Side-chain chemistry at a nanobody interface with a BrnT family toxin

The site on this BrnT family toxin from Hyphomicrobiales mixes exposed acids and bases with nonpolar side chains and open backbone. A binder has to cover the nonpolar surface without leaving charges or hydrogen-bonding groups stranded. All structures and binding outcomes here were computed, and none was tested in an assay.

Target sequence: MYFEWDEHKRLRNLEIHLIDFEDAARVFDAPYLKMRSDRGEETRFVAIGVLKGIEIAVVYTERQEACRIISARRARVNERTEYHEALKGSASERPD

Starting nanobody: EVQLVESGGGLVQAGGSLRLSCVASGITISGRSMAWYRQPPGNERDWVATIGRYGTYYADSVKGRFTVSRDNAKNTLYLQMNSLEPEDTATYYCWDNFRNIWGQGTLVTVSS

Co-folded model of the target and the binder:
């Protein structure tokens, strides 16, 4: 799976939220909640996952073979609650 | 077209073991996060295990008993289930969360 983004948005997101999209992509390698978050005509999703011990929300769209990251921010309280209820045990990373 | 096909379910006595398989076509499972979910009779689907590029993750209810793995050459995801309990009775699904693709499921029944 490939990741893509608008470079100006990546730099702005890093400035505003202190989260680099390159790091945010790691959320997709671990358990995450997928929620639908449509905007206009484009279907969008939010992935609630953990990055370096912190729950984050990654807004993205699906492409053929790619995940297009639109924004990444700290997860809200309700999003963190839903994550931990649905994915009990996922906070522990284990080596392969 | 992307398909996920689970197999290996069946009837087993408590304390027994089963190995589930999920053969994928139309996608390559290496380098992506794949998951197992289960749906007990009359209940919602519950997360069981996830395998990503760099790690494996387990629900608290199956830790130490279940192991997720994959064979990239066969494009196949596995779930090794040991020390099975009646509470593990469910239909087990493999899942590609990114594309929102489920397999058809394979039934596991654990008798006392």
């Amino acid at each position: 799976m490939y990741f893509e983004w608008d470079e100006h948005k990546r730099l702005r997101n890093l400035e505003i939220h202190l989260i680099d999209f390159e790091d945010a992509a790691r959320v997709f390698d671990a358990p995450y909640l997928k929620m639908r978050s449509d905007r206009g005509e484009e279907t969008r999703f939010v992935a609630i996952g953990v990055l370096k011990g912190i729950e984050i929300a990654v807004v993205y769209t699906e492409r053929q073979e790619a995940c297009r990251i639109i924004s990444a921010r700290r997860a809200r309280v309700n999003e963190r609650t839903e994550y931990h209820e649905a994915l009990k045990g996922s906070a522990s990373e284990r080596p392969d | 077209e992307v398909q996920l096909v689970e197999s290996g379910g069946g009837l087993v006595q408590a304390g027994g073991s089963l190995r589930l398989s999920c053969v994928a076509s139309g996608i390559t499972i290496s380098g992506r996060s794949m998951a197992w979910y289960r749906q007990p009779p009359g209940n919602e689907r519950d997360w069981v295990a996830t395998i990503g590029r760099y790690g494996t993750y387990y629900a608290d209810s199956v830790k130490g008993r279940f192991t997720v793995s994959r064979d990239n050459a066969k494009n196949t995801l596995y779930l090794q289930m040991n020390s099975l309990e009646p509470e593990d009775t469910a239909t087990y699904y493999c899942w590609d969360n990114f594309r929102n693709i489920w397999g058809q499921g394979t039934l596991v029944t654990v008798s006392s």

Residues are numbered sequentially along each chain, without an antibody numbering scheme. In the starting model, the binder's CDR3 lay against the target's Y32, K34 and Y60–C67 segment, while CDR1, CDR2 and the framework met target R26–P31 and the C-terminal tail. Each variant was made from, and compared with, the best design so far, called the reference.

G52R+T56Y, in CDR2, was a far poorer predicted binder. Binder G52 had only grazed target D29, and T56 had no stable contact. The variant yielded no reliable pose. Added bulk may have crowded the loop, but neither mutation could be blamed individually.

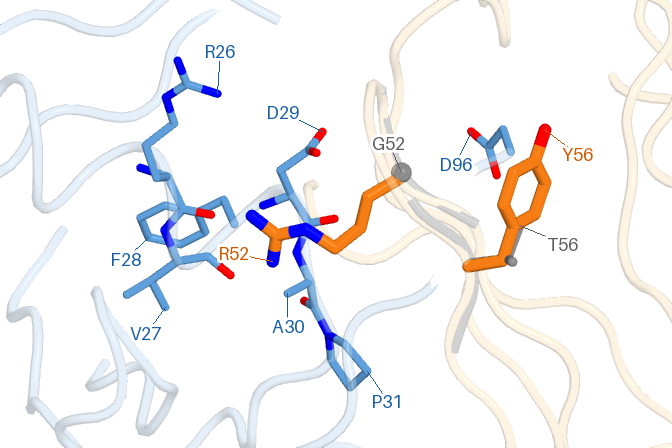
G52R+T56Y overlaid on the earlier pose near target D29 and D96, with old side chains gray, new ones orange and target residues blue. Only one of the repeated predictions is pictured each time, with dashes for its possible hydrogen bonds; only those that persist from model to model count as bonds in the text.

R99K, in CDR3, was predicted to be deleterious. The arginine had formed a salt bridge with target E65 and a hydrogen bond to the Q64 backbone, whereas lysine only brushed this region. Binder N97 gained a hydrogen bond to target Y32, and W47 lost target S90. Keeping the charge apparently did not replace arginine's reach and multiple donors.

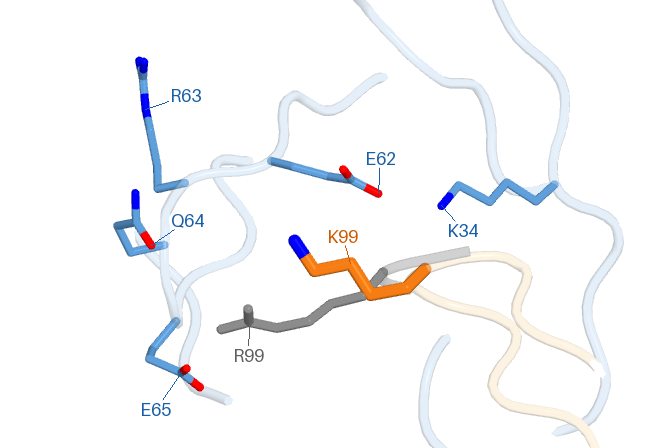
R99K beside target E62, Q64 and E65.

With S33V, in CDR1, predicted binding was much weaker. The serine had rested against target D29, and the valine variant could not be placed confidently. A branched, nonpolar side chain may have fitted poorly with this arrangement of the neighboring loops.

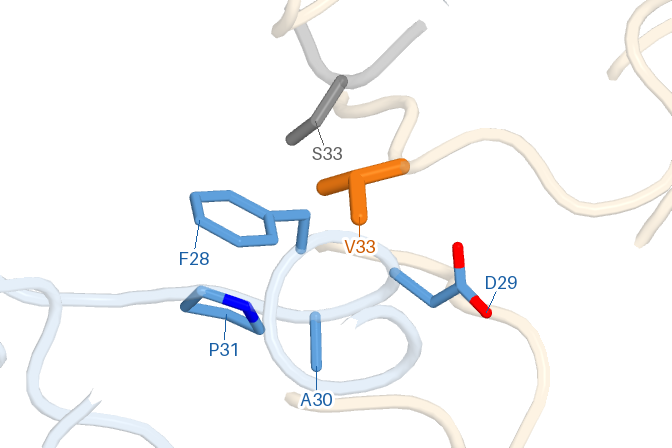
S33V beside target F28, D29, A30 and P31.

Y54E+Y57F, in CDR2, ranked far lower and gave no dependable pose. Binder Y54 had packed against target R26, and Y57 against A30, P31 and E93. Glutamate could in principle pair with R26, but it removed a ring and added charge near acidic D29. Its effect could not be separated from that of losing the Y57 hydroxyl.

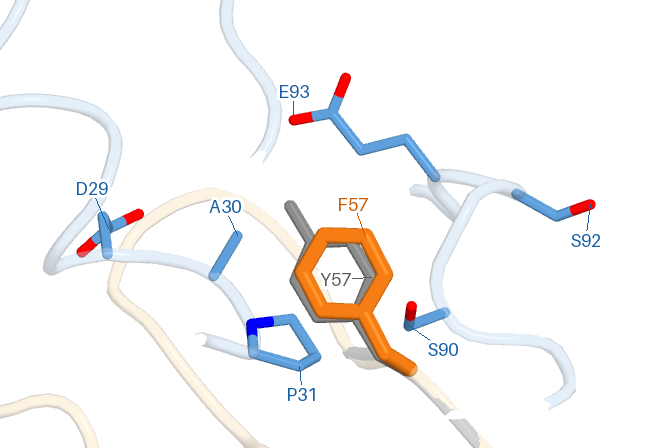
Y57F overlaid on the earlier pose near target A30, P31 and E93.

R99K+N100Q was a better predicted binder and became the reference. The pose shifted, and K99 formed a salt bridge with target E62 in place of arginine's bonds to Q64 and E65. Q100 packed against target K34, which the shorter asparagine had only skimmed. Since R99K alone had ranked lower, the glutamine seemed to make the difference, perhaps by settling CDR3 where lysine could reach an acid.

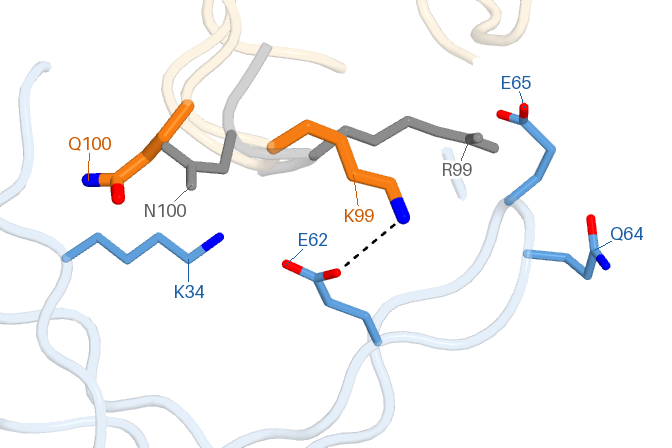
R99K+N100Q near target K34, E62, Q64 and E65.

R53Y+F98I was expected to be a much weaker binder, and its placement was uncertain. Binder R53 had only light contact with target D29 in this reference. F98, in CDR3, had nestled among target M1, F28, Y60, E62 and C67, its backbone hydrogen-bonded to Y32 and K34. Isoleucine might fill that pocket poorly, although the lost charge at 53 could also have mattered.

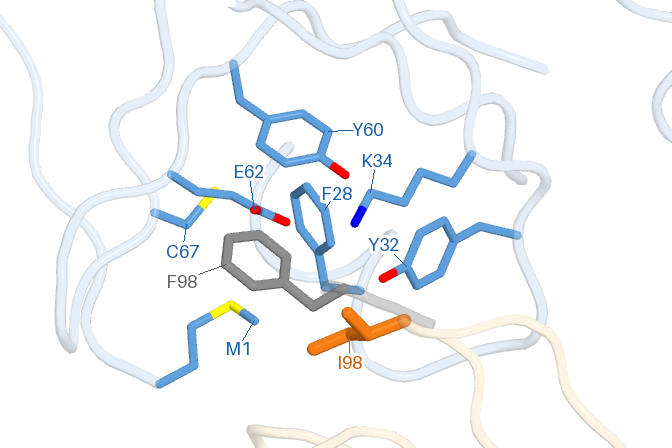
F98I among target M1, F28, Y60, E62 and C67.

R53K+F98E also ranked far lower, with no credible pose. Lysine preserved the binder's positive charge near target D29, but glutamate brought an acid to a largely nonpolar pocket bordered by target E62. That mismatch was the likelier cause, though it was not isolated.

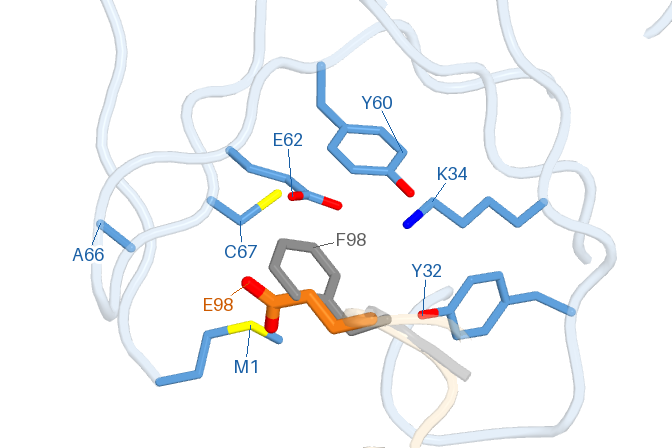
F98E overlaid on the earlier pose near target M1, Y60, E62 and C67.

Y54N was predicted to be strongly deleterious. The binder's tyrosine had lain against target R26 and D29, and asparagine left no reliable complex. This single mutation suggested that the broad ring supplied packing that a small polar group could not.

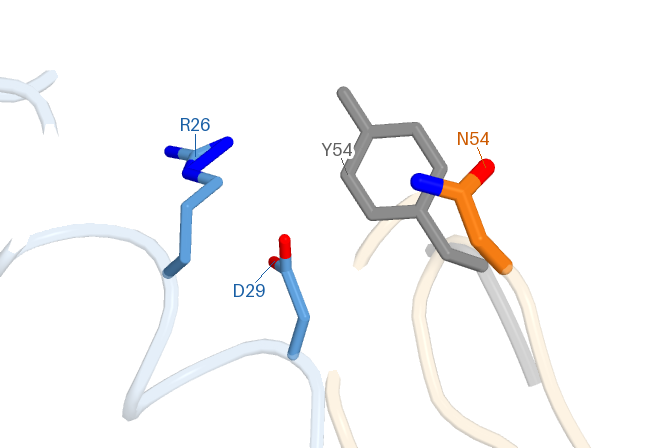
Y54N beside target R26 and D29.

For N97L, in CDR3, predicted binding was far weaker. The asparagine had packed on target Y32 and hydrogen-bonded to its backbone. Leucine is similar in size but has no side-chain group to make that bond, which may explain why no convincing pose emerged.

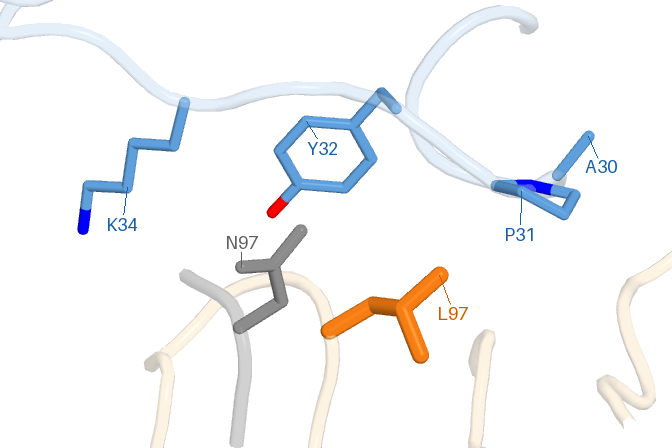
N97L near target P31, Y32 and K34.

Y57G+F98M was a much poorer predicted binder and could not be positioned reliably. Glycine removed the binder ring that had covered target A30, P31, R94 and P95, while methionine replaced the rigid ring at 98 with a flexible chain. Either loss of packing could have been responsible.

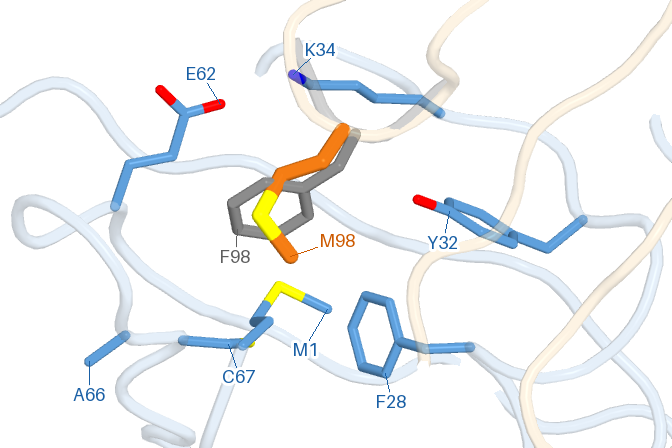
F98M overlaid on the earlier pose near target M1, F28, E62 and C67.

R32K+Y54S ranked far below the reference, again without a trustworthy pose. Binder R32, in CDR1, had made only glancing contact with target M1 and E65. Serine removed the ring against target R26 and D29, so the result was consistent with Y54N, though a contribution from R32K remained possible.

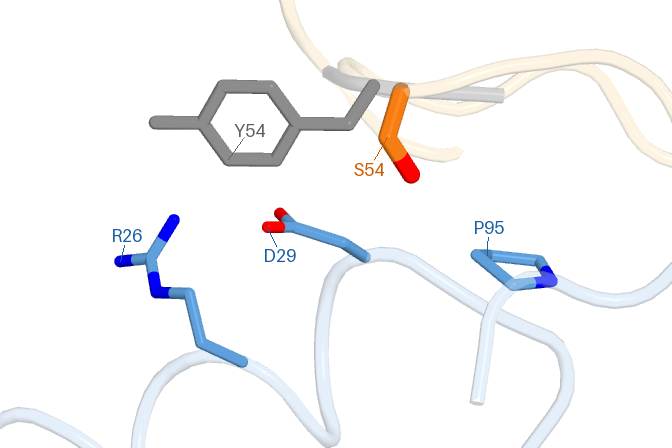
Y54S near target R26, D29 and P95.

N97D was expected to bind much more weakly, and no pose was secure. Aspartate keeps asparagine's shape but adds charge and cannot donate a side-chain hydrogen bond. Together with N97L, this suggested that the target's Y32 backbone needed a neutral donor here.

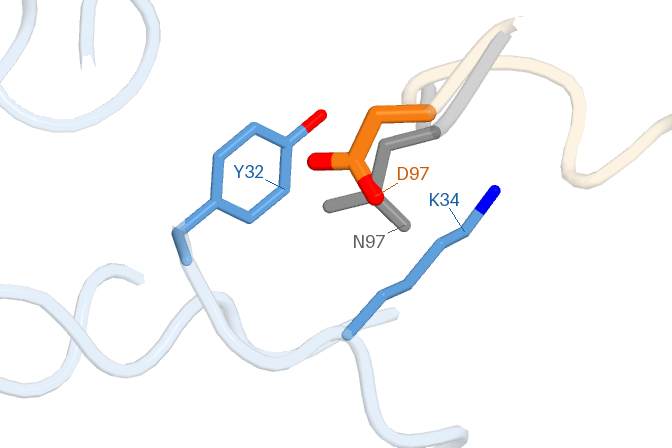
N97D overlaid on the earlier pose beside target Y32 and K34.

G31D, in CDR1, was predicted to be beneficial and joined R99K+N100Q in the reference. Glycine had scarcely reached target M1 and D29, whereas aspartate packed on M1 and hydrogen-bonded to its backbone. As the pose shifted, binder W47 gained target K88 and K99 lost its salt bridge with target E62. An acceptor at the target's N-terminus plausibly outweighed that loss.

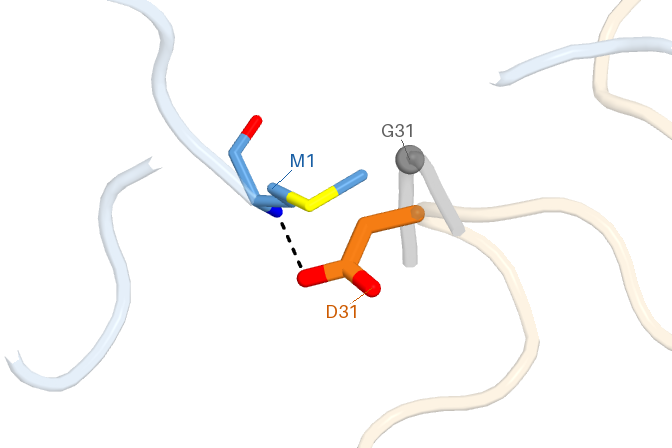
G31D beside target M1.

S33V+Y57L was a far poorer predicted binder. Binder S33 had hydrogen-bonded to the target's F28 backbone, while valine only packed on D29. Leucine lay against target R94 and P95 instead of tyrosine's A30 and P31. In the shifted pose, binder D31 lost target M1, W47 lost P31, and R53 approached the like-charged target R26. New bonds from binder N97 to target A30 and Y32 apparently did not compensate.

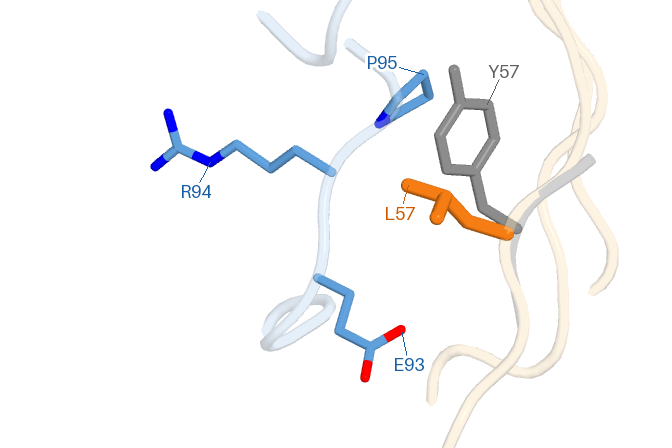
Y57L near target E93, R94 and P95, with the old binder overlaid on the new pose.

With D31G+Y57F, predicted binding was much weaker. Restoring glycine gave up the hydrogen bond and packing with target M1. Phenylalanine still covered target A30 and P31 and also reached E93, so the contacts revealed no clear cost for the missing hydroxyl. Undoing G31D probably explained at least part of the decline.

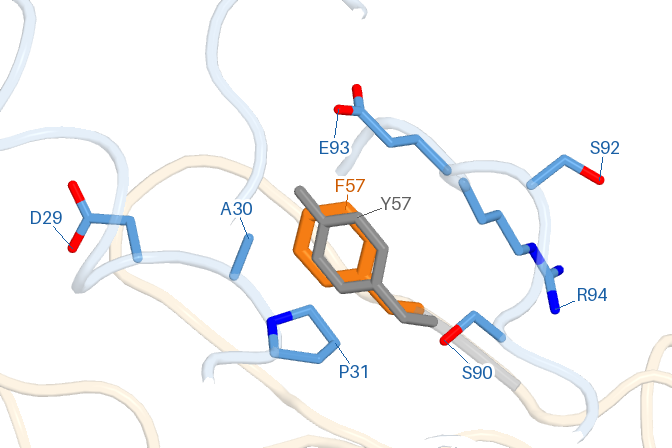
Y57F near target A30, P31 and E93.

S33V+G55T was expected to be a stronger binder and became the reference. The pose moved, and valine traded serine's bonds to target F28 for packing along D29, A30, P31 and Y32. T55, in CDR2, reached target P95 where glycine had had no lasting contact. Binder R53 gained a backbone hydrogen bond with target D29, though it came close to R26, and W47 gained target A91 while losing P31. Binder D31 lost target M1. Valine had ranked far lower in earlier settings, so its value probably depended on this pose, but neither mutation was tested alone on this reference.

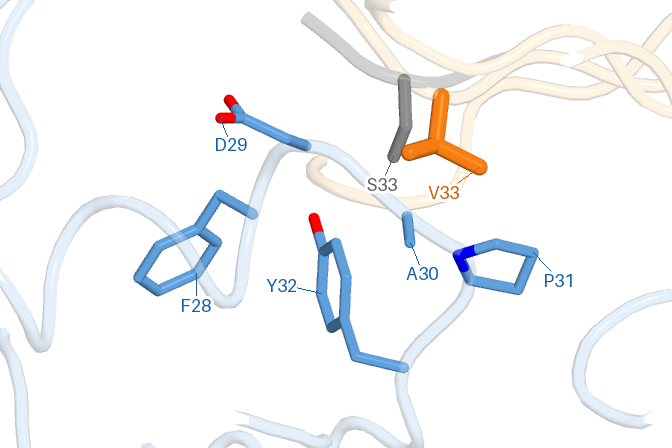
S33V against target D29, A30, P31 and Y32.

T55S+Y57F was predicted to be strongly deleterious and gave no reliable pose. Binder T55 had packed on target P95, and Y57 on P31, A91, R94 and P95. Removing just a methyl and a hydroxyl may have loosened CDR2 against the tail, though their separate effects remained unknown.

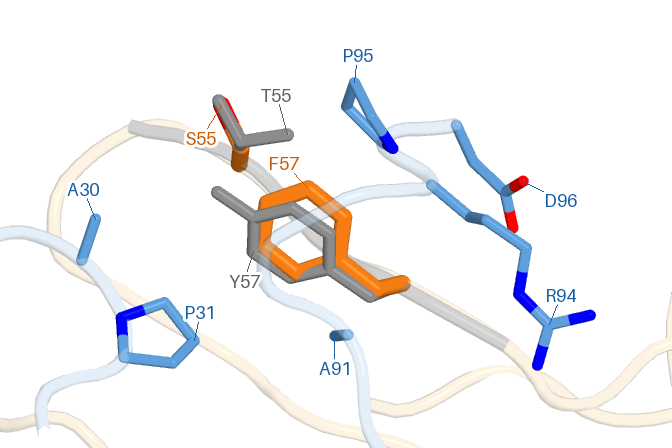
T55S+Y57F overlaid on the earlier pose near target P31, A91, R94 and P95.

The best design carried G31D+S33V+G55T+R99K+N100Q. It ranked far higher than the start, with a confidently modelled interface.

Final nanobody: EVQLVESGGGLVQAGGSLRLSCVASGITISDRVMAWYRQPPGNERDWVATIGRYTTYYADSVKGRFTVSRDNAKNTLYLQMNSLEPEDTATYYCWDNFKQIWGQGTLVTVSS

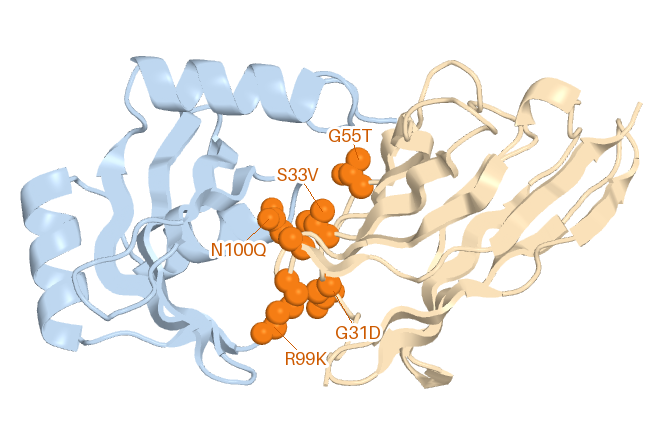
The final complex, with the target pale blue, the binder pale orange and the mutated side chains as orange spheres.

Taken together, the predictions favored a CDR3 with an aromatic ring at 98 in the target's M1/F28/Y60/E62/C67 pocket and a neutral donor at 97 for the Y32 backbone. Beside these, lysine at 99 paired with target E62 and was favored together with glutamine at 100 against target K34.

Along target D29–Y32, the predictions favored valine at binder position 33 when accompanied by threonine at 55 against target P95. Binder R53 formed a salt bridge with target D29. The target's tail was held by binder W47 and Y57 through packing, by T56 and Y58 through backbone hydrogen bonds to D96, and by framework D60 and K63 through salt bridges to R94 and D96, respectively. Aspartate at 31 and tyrosine at 54 were favored in earlier poses, although neither kept a steady contact in the final one.

The predictions argued against leucine or aspartate at 97 and a small polar residue at 54. Every replacement of F98 or Y57 also ranked far lower, but always alongside another mutation, so keeping those rings was prudent rather than proven necessary. R99K and S33V each fared differently with different partners, so such mutations were best judged together with their neighbors.